Mutating a nanobody against a CRM domain-containing protein

The target was a CRM domain-containing protein from Leptotrichiaceae, or possibly one domain of it: MNSKERNFLRKRAHGLEPVVRVGKEGLTDMVIESIKSYIEKNELMKVKLLQNSLEDVNIELINEIETKAKCFFVGSVGKVMIFFKEKRDKNKLGEITKEFIEFKKKWREINE

The starting binder was a nanobody: EVQLVESGGGLVQAGGSLRLSCVASGITIKDYKMAWYRQPPGNERDWVATIEDDETYYADSVKGRFTVSRDNAKNTLYLQMNSLEPEDTATYYCWDFQEFIWGQGTLVTVSS

Co-folded model of the target and the binder:
């Protein structure tokens, strides 16, 4: 995923509210499973570090979420992280996946 | 059908160097985010390095000693490891952000 693709997804996430919150207990198994289950169904999500979290947003936290929840980091604003997972089943594509595929096609045509 | 195959691990004395390779098949790695992780004996996997476009990022413990790179023509990710320390002993894995898969790993053992 390149910077233009990330920017498209960040803009698409603009009006979304955080649906998973990470507190002082960090990335527990329950938190990871919540992220994994939600993003598999909904494609794009926000995860918020609460003020009582022991960490700020950092690359190690991002990498842990990406690998354990099998998703892609799109970007962050303050303590809010944005993740995306493209749906793989052509018969069950969500709207965000369809928009992203179309964006990628238009981008390739312009830059080839 | 998508595979990542790591190689280049082995036994090396402290202060030595190794270059690891991760050959991808079934996916194209050009322009996509790829990462190296390592699992020390008895521990969880730790992030080592990430490459995305022309940008590279490193864990603090390996900065200045390790270099991640790729050869798009060979569809291969590399990790050049210099000034190896016993603490670098681990199984090294590459991680793919397109299919969210691990390779099989390659063992690096650094002796005193």
């Amino acid at each position: 995923m390149n910077s233009k693709e990330r920017n498209f997804l960040r803009k698409r996430a603009h009006g979304l509210e955080p649906v998973v919150r990470v507190g002082k207990e960090g990335l527990t198994d329950m938190v990871i499973e919540s992220i994994k289950s939600y993003i598999e169904k909904n494609e794009l999500m926000k995860v918020k570090l609460l003020q009582n979290s022991l960490e700020d947003v950092n690359i190690e936290l991002i990498n842990e979420i990406e690998t354990k929840a099998k998703c892609f980091f799109v970007g962050s604003v303050g303590k809010v992280m944005i993740f995306f997972k493209e749906k793989r089943d052509k018969n069950k594509l969500g709207e965000i996946t369809k928009e992203f595929i179309e964006f990628k096609k238009k981008w390739r045509e312009i830059n080839e | 059908e998508v595979q990542l195959v790591e190689s280049g691990g082995g036994l090396v004395q402290a202060g030595g160097s190794l270059r690891l390779s991760c050959v991808a098949s079934g996916i194209t790695i050009k322009d996509y985010k790829m990462a190296w992780y390592r699992q020390p004996p008895g521990n969880e996997r730790d992030w080592v390095a990430t490459i995305e476009d022309d940008e590279t990022y490193y864990a603090d413990s390996v900065k200045g000693r390790f270099t991640v790179s790729r050869d798009n023509a060979k569809n291969t990710l590399y990790l050049q490891m210099n000034s190896l320390e016993p603490e670098d002993t681990a199984t090294y894995y590459c991680w793919d952000f397109q299919e969210f898969i691990w390779g099989q790993g390659t063992l690096v053992t650094v002796s005193s």

The site combined helical target residues (R6, I59, N63, E66, T67), strand residues (F72, F84) and loop residues, including M1, N2, K70, C71, K85 and R88. Numbering runs sequentially along each chain, not by an antibody scheme.

At the start, binder K33 in CDR1 formed a salt bridge with target E66, and binder E52 in CDR2 formed one with target R6. In CDR3, F97 and F100 both rested on target F72, while the binder's Y37, W47, W95 and W102 covered the target helix around I59, N63 and T67. Each candidate was made from the best design so far, the reference, and compared with it. All structures and effects came from computation, and none was measured experimentally.

The first candidate, D53G with F100L, was predicted to bind far worse. D53 had only grazed target N2 and S3, whereas F100 had nestled against target K70, C71, F72 and K85. The candidate could not be placed reliably, so its contacts were unknown. Leucine may have covered that patch less well than a flat ring, or glycine may have loosened CDR2.

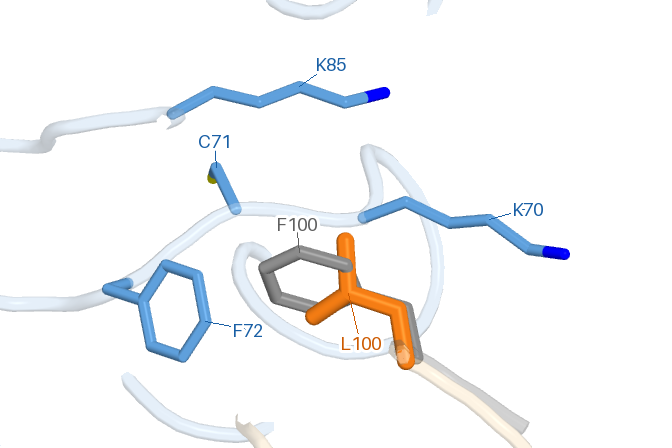
Binder F100L beside target K70, C71, F72 and K85, with the old side chain gray, the new one orange and target residues blue. Each close-up shows one of several predicted models, with close polar atoms joined by dashes; some don't hold up in repeat predictions, and the text doesn't count them.

K33R with F100Y was expected to reduce affinity, and gave no dependable binding geometry. Both mutations were conservative: arginine kept the charge that had paired with target E66, and tyrosine kept the ring. The bulkier arginine may have fitted poorly against target F72, but the two effects could not be separated.

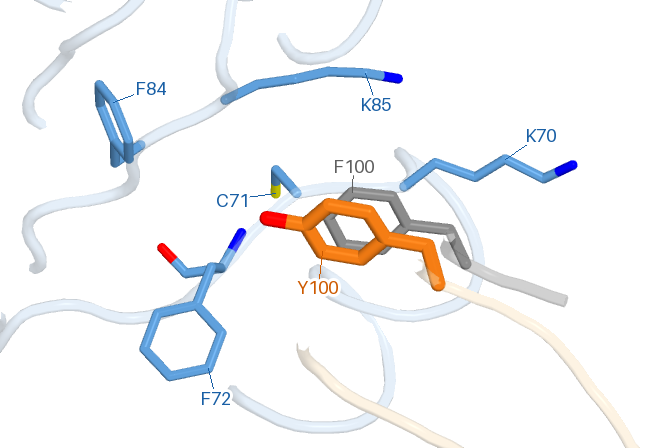
Binder F100Y among target K70, C71, F72, F84 and K85.

Pairing K33R with F100E was expected to hurt greatly. Again no trustworthy complex emerged, but this candidate differed from the previous one only at position 100, so glutamate fared worse there than tyrosine. Although target K70 and K85 are positive, their long hydrocarbon stems probably suited a ring better than an acid.

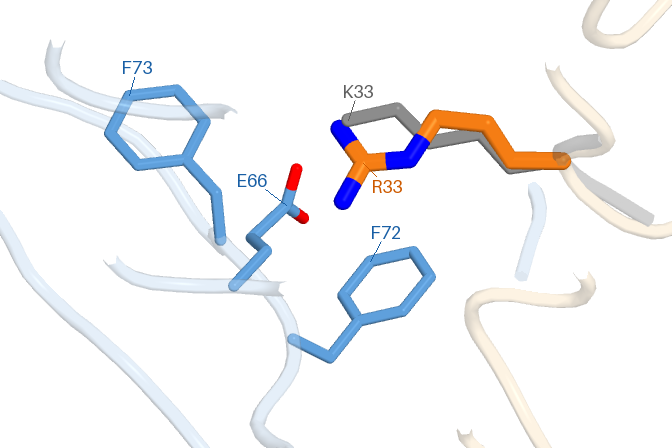
Binder K33R, laid onto the reference's pose, near target E66, F72 and F73.

A large loss of affinity was also predicted for Y32K with F100D, whose placement was uncertain. Y32 had merely brushed target M1, so the likelier cause was exchanging the well-packed F100 for a short, charged side chain that is costly to bury.

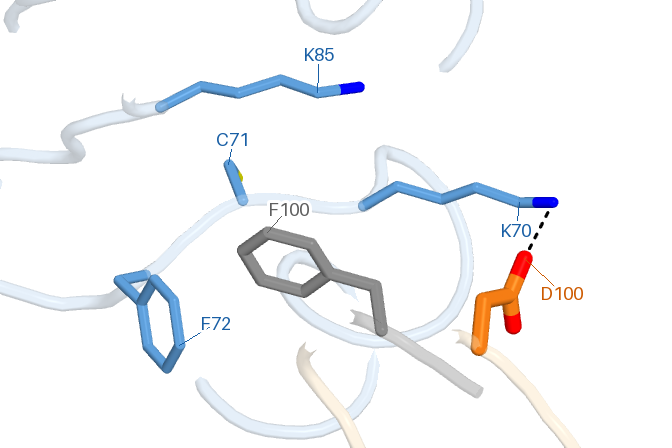
Binder F100D with target K70, C71, F72 and K85.

Y32G with F97W was expected to leave affinity about unchanged, and was not kept. G32 lost the faint contact with target M1. W97 lay against target E66 and F72, as phenylalanine had, and added a hydrogen bond to that glutamate. Position 97 apparently had room for a larger aromatic group.

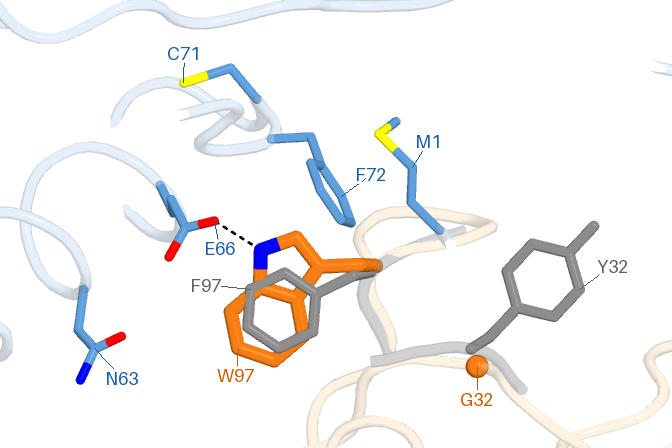
Binder F97W and Y32G with target M1, N63, E66, C71 and F72.

The candidate carrying K33R and T50S was predicted to bind worse and had no reliable placement. T50 had made no lasting target contact, while K33 had bridged to target E66. Suspicion again fell on arginine, although it was never tried alone.

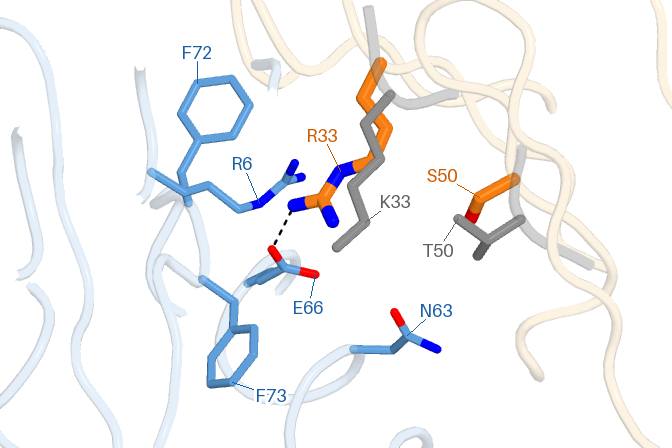
Binder K33R and T50S near target R6, N63, E66 and F72.

Little change in affinity was predicted for D31W with D53S, so the reference stayed. Where D31 had skimmed target M1, W31 reached target R108 and E112, and position 53 remained loosely engaged with the target's N-terminus. The added packing brought no evident net benefit.

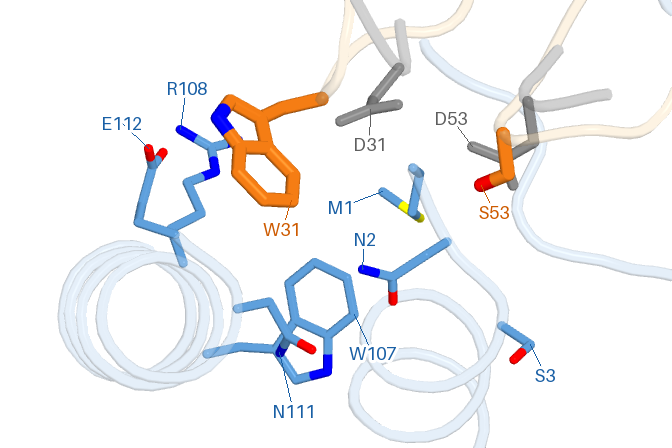
Binder D31W and D53S with target M1, N2, S3, R108 and E112.

F97L with F100Q was expected to reduce affinity sharply. Both rings that had met target F72 were gone, and no convincing complex was found. An aliphatic side chain and an amide probably could not replace their broad, flat surfaces.

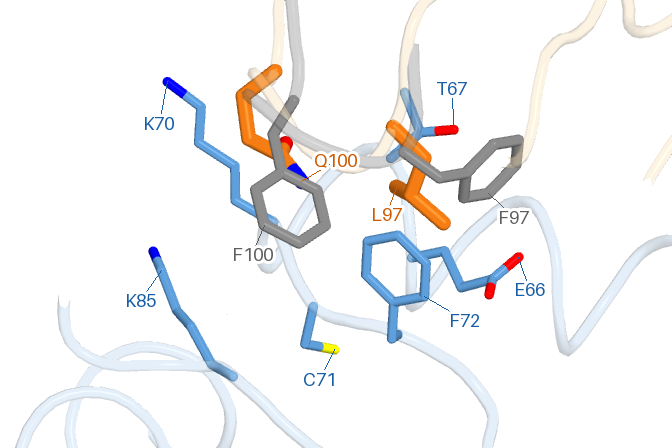
Binder F100Q and F97L facing target E66, K70, C71, F72 and K85.

D31W with D53E was predicted to bind about as well as the reference and was set aside. W31 leaned on target R108, and the longer E53 settled against target N2. Firmer contact at these two lightly engaged positions again made little difference.

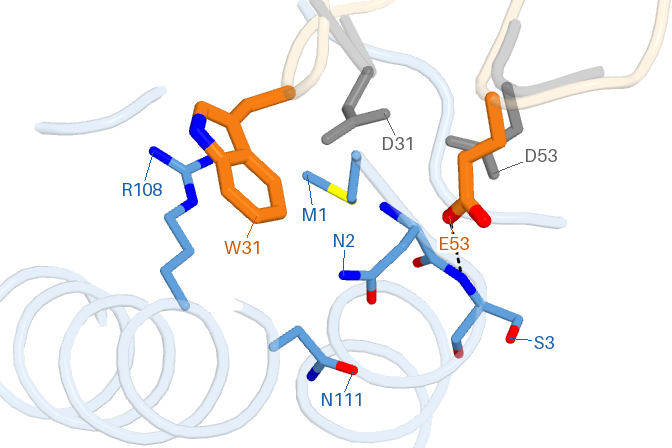
Binder D31W and D53E with target M1, N2, S3, R108 and N111.

F97Y with Q98I was expected to enhance affinity, and this candidate became the reference. Y97 preserved the packing on target E66 and F72 and hydrogen-bonded to the glutamate, a natural partner for a hydroxyl. I98 lightly touched target R88, where glutamine had made no steady contact. Because W97 had also bonded to target E66 without a net gain, that bond alone might not explain the improvement.

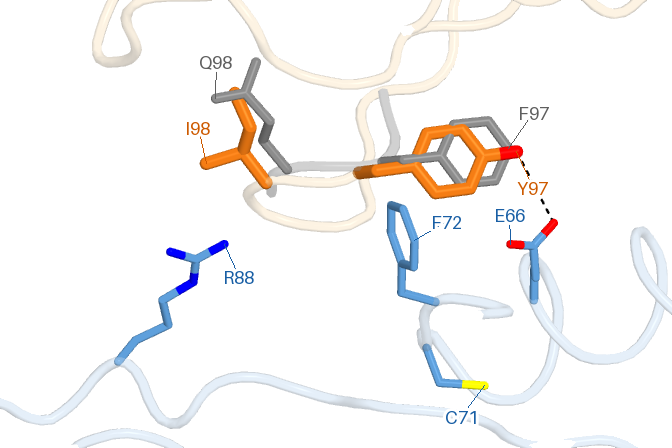
Binder F97Y and Q98I beside target E66, C71, F72 and R88.

E52I with Y97E was predicted to bind much worse, leaving no credible model of the contacts. Isoleucine could not maintain the salt bridge to target R6, and glutamate put a negative charge where a ring had faced target E66. Either change could have been damaging.

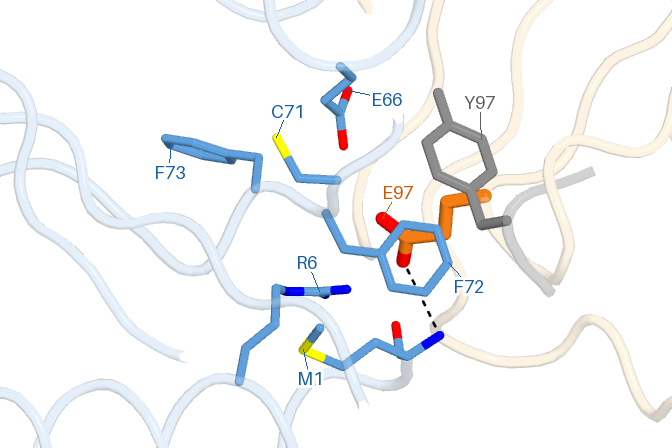
Binder Y97E with target R6, E66, C71 and F72.

I98N with F100M was expected to hurt severely, and its position on the target was unresolved. I98 had scarcely reached target R88, but F100 had pressed against target K70, C71 and K85. As with leucine, the result with methionine suggested that hydrophobicity alone was insufficient at position 100.

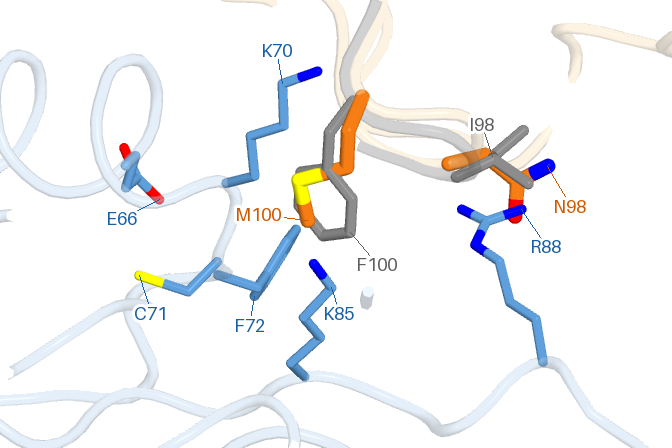
Binder F100M and I98N near target K70, C71, F72, K85 and R88.

Better binding was predicted for K30S with Y32E, and both mutations were carried forward. Neither new residue touched the target steadily, and Y32's slight contacts with target M1 and K104 disappeared, so direct contacts did not explain the gain. Elsewhere, binder E52 gained a hydrogen bond to the backbone of target M1, while binder K33 came close to the like-charged target R6. A small shift in the loops, or the binder's more negative charge, may have contributed.

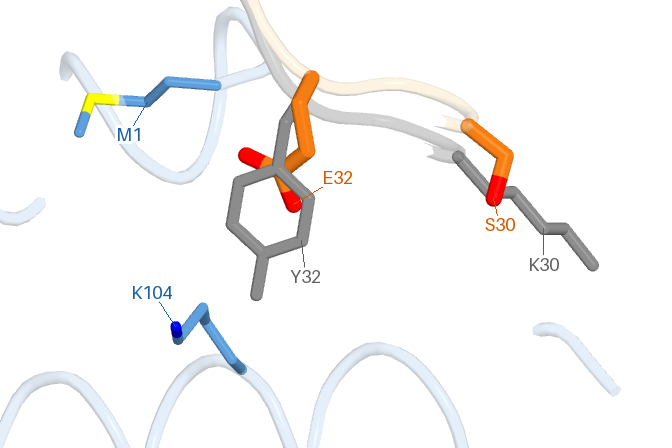
Binder Y32E and K30S with target M1 and K104.

E52V with I98P was expected to reduce affinity greatly, and yielded no dependable complex. Valine could reproduce neither E52's salt bridge to target R6 nor its hydrogen bond to target M1. Proline, replacing a residue that only grazed target R88, may also have distorted CDR3.

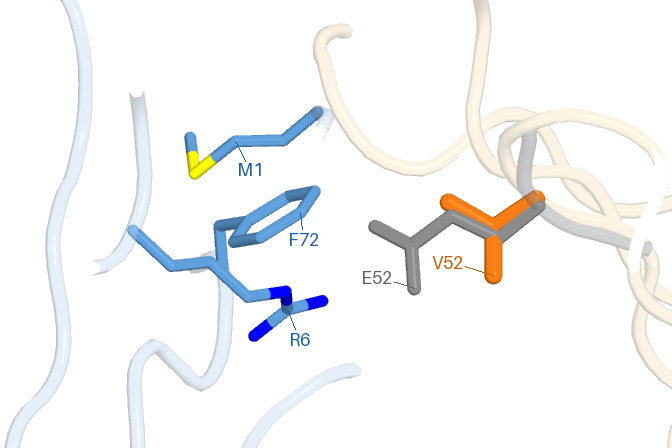
Binder E52V, laid onto the reference's pose, near target M1, R6 and F72.

E52Q with F100W was predicted to bind worse. Q52 rested on target F72 and gave up the links to target R6 and M1. W100 kept target K70 and K85 but lost C71 and F72. Binder E99 gained a salt bridge with target R88, and binder K33 no longer sat near target R6, but these changes apparently did not offset the losses.

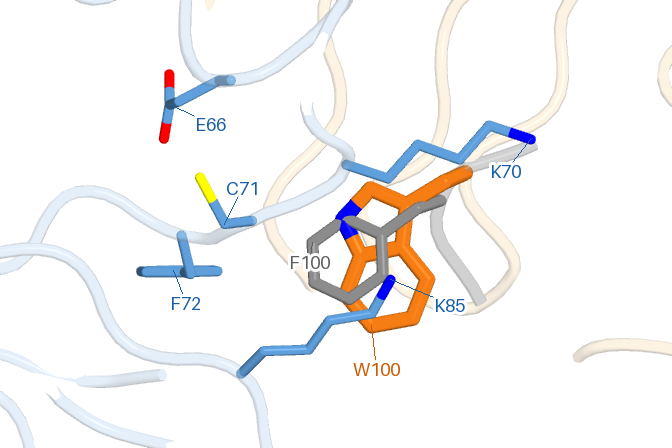
Binder F100W among target E66, K70, C71, F72 and K85.

D53N with F100Y was expected to help, and the pair was adopted. D53 had lain against target N2, whereas N53, whose amide can donate hydrogen bonds, formed one with the backbone of target M1. Y100 retained target K70, C71 and K85, though not F72. F100Y had earlier fared worse alongside K33R, which suggested that the partner mutation or the surrounding sequence mattered.

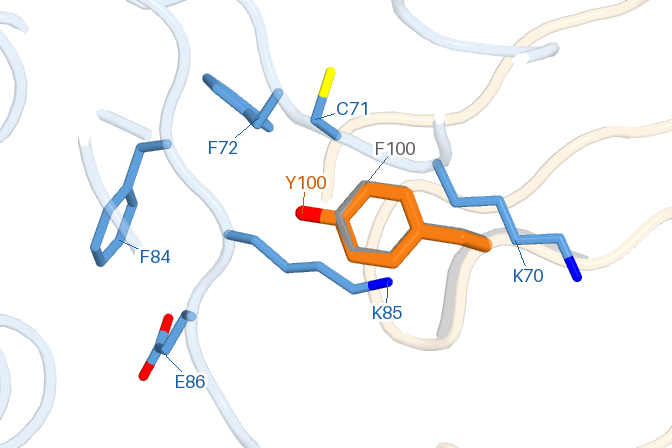
Binder F100Y with target K70, C71, F72, F84, K85 and E86.

That candidate was the best overall. It carried K30S, Y32E, D53N, F97Y, Q98I and F100Y, had a confidently modelled interface, and was predicted to bind far better than the start. Its Y97 still lay against target E66 and F72, although the earlier hydrogen bond was no longer seen.

The final sequence was: EVQLVESGGGLVQAGGSLRLSCVASGITISDEKMAWYRQPPGNERDWVATIENDETYYADSVKGRFTVSRDNAKNTLYLQMNSLEPEDTATYYCWDYIEYIWGQGTLVTVSS

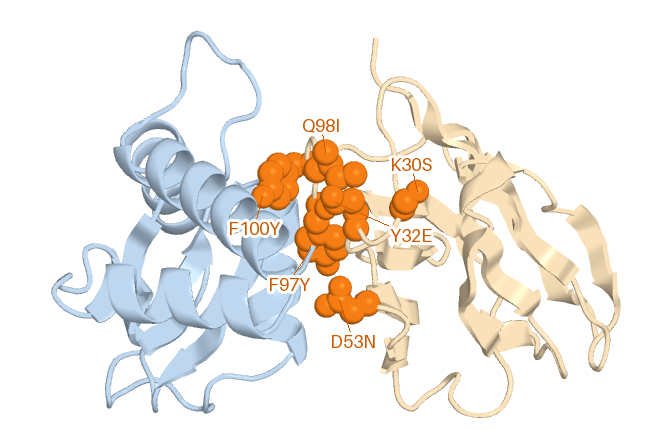
The whole final complex, with the target pale blue, the binder pale orange and side chains that differ from the start as orange spheres.

Since mutations came in pairs, the preferences of single positions remained inferences. The predictions favored aromatic rings in CDR3: tyrosine at binder position 97 against target E66 and F72, with phenylalanine or tryptophan tolerated, and phenylalanine or tyrosine at 100 against target K70, C71 and K85. They favored keeping binder K33 opposite target E66 and binder E52 opposite target R6, with asparagine at 53 able to reach the target's N-terminal backbone. The binder's Y37, W47, W95 and W102 supplied aromatic packing on the helix but were never varied, while positions 30 to 32 appeared permissive. The changes to avoid, as predicted, were arginine at 33, loss of the acid at 52, and non-aromatic side chains at 97 or 100.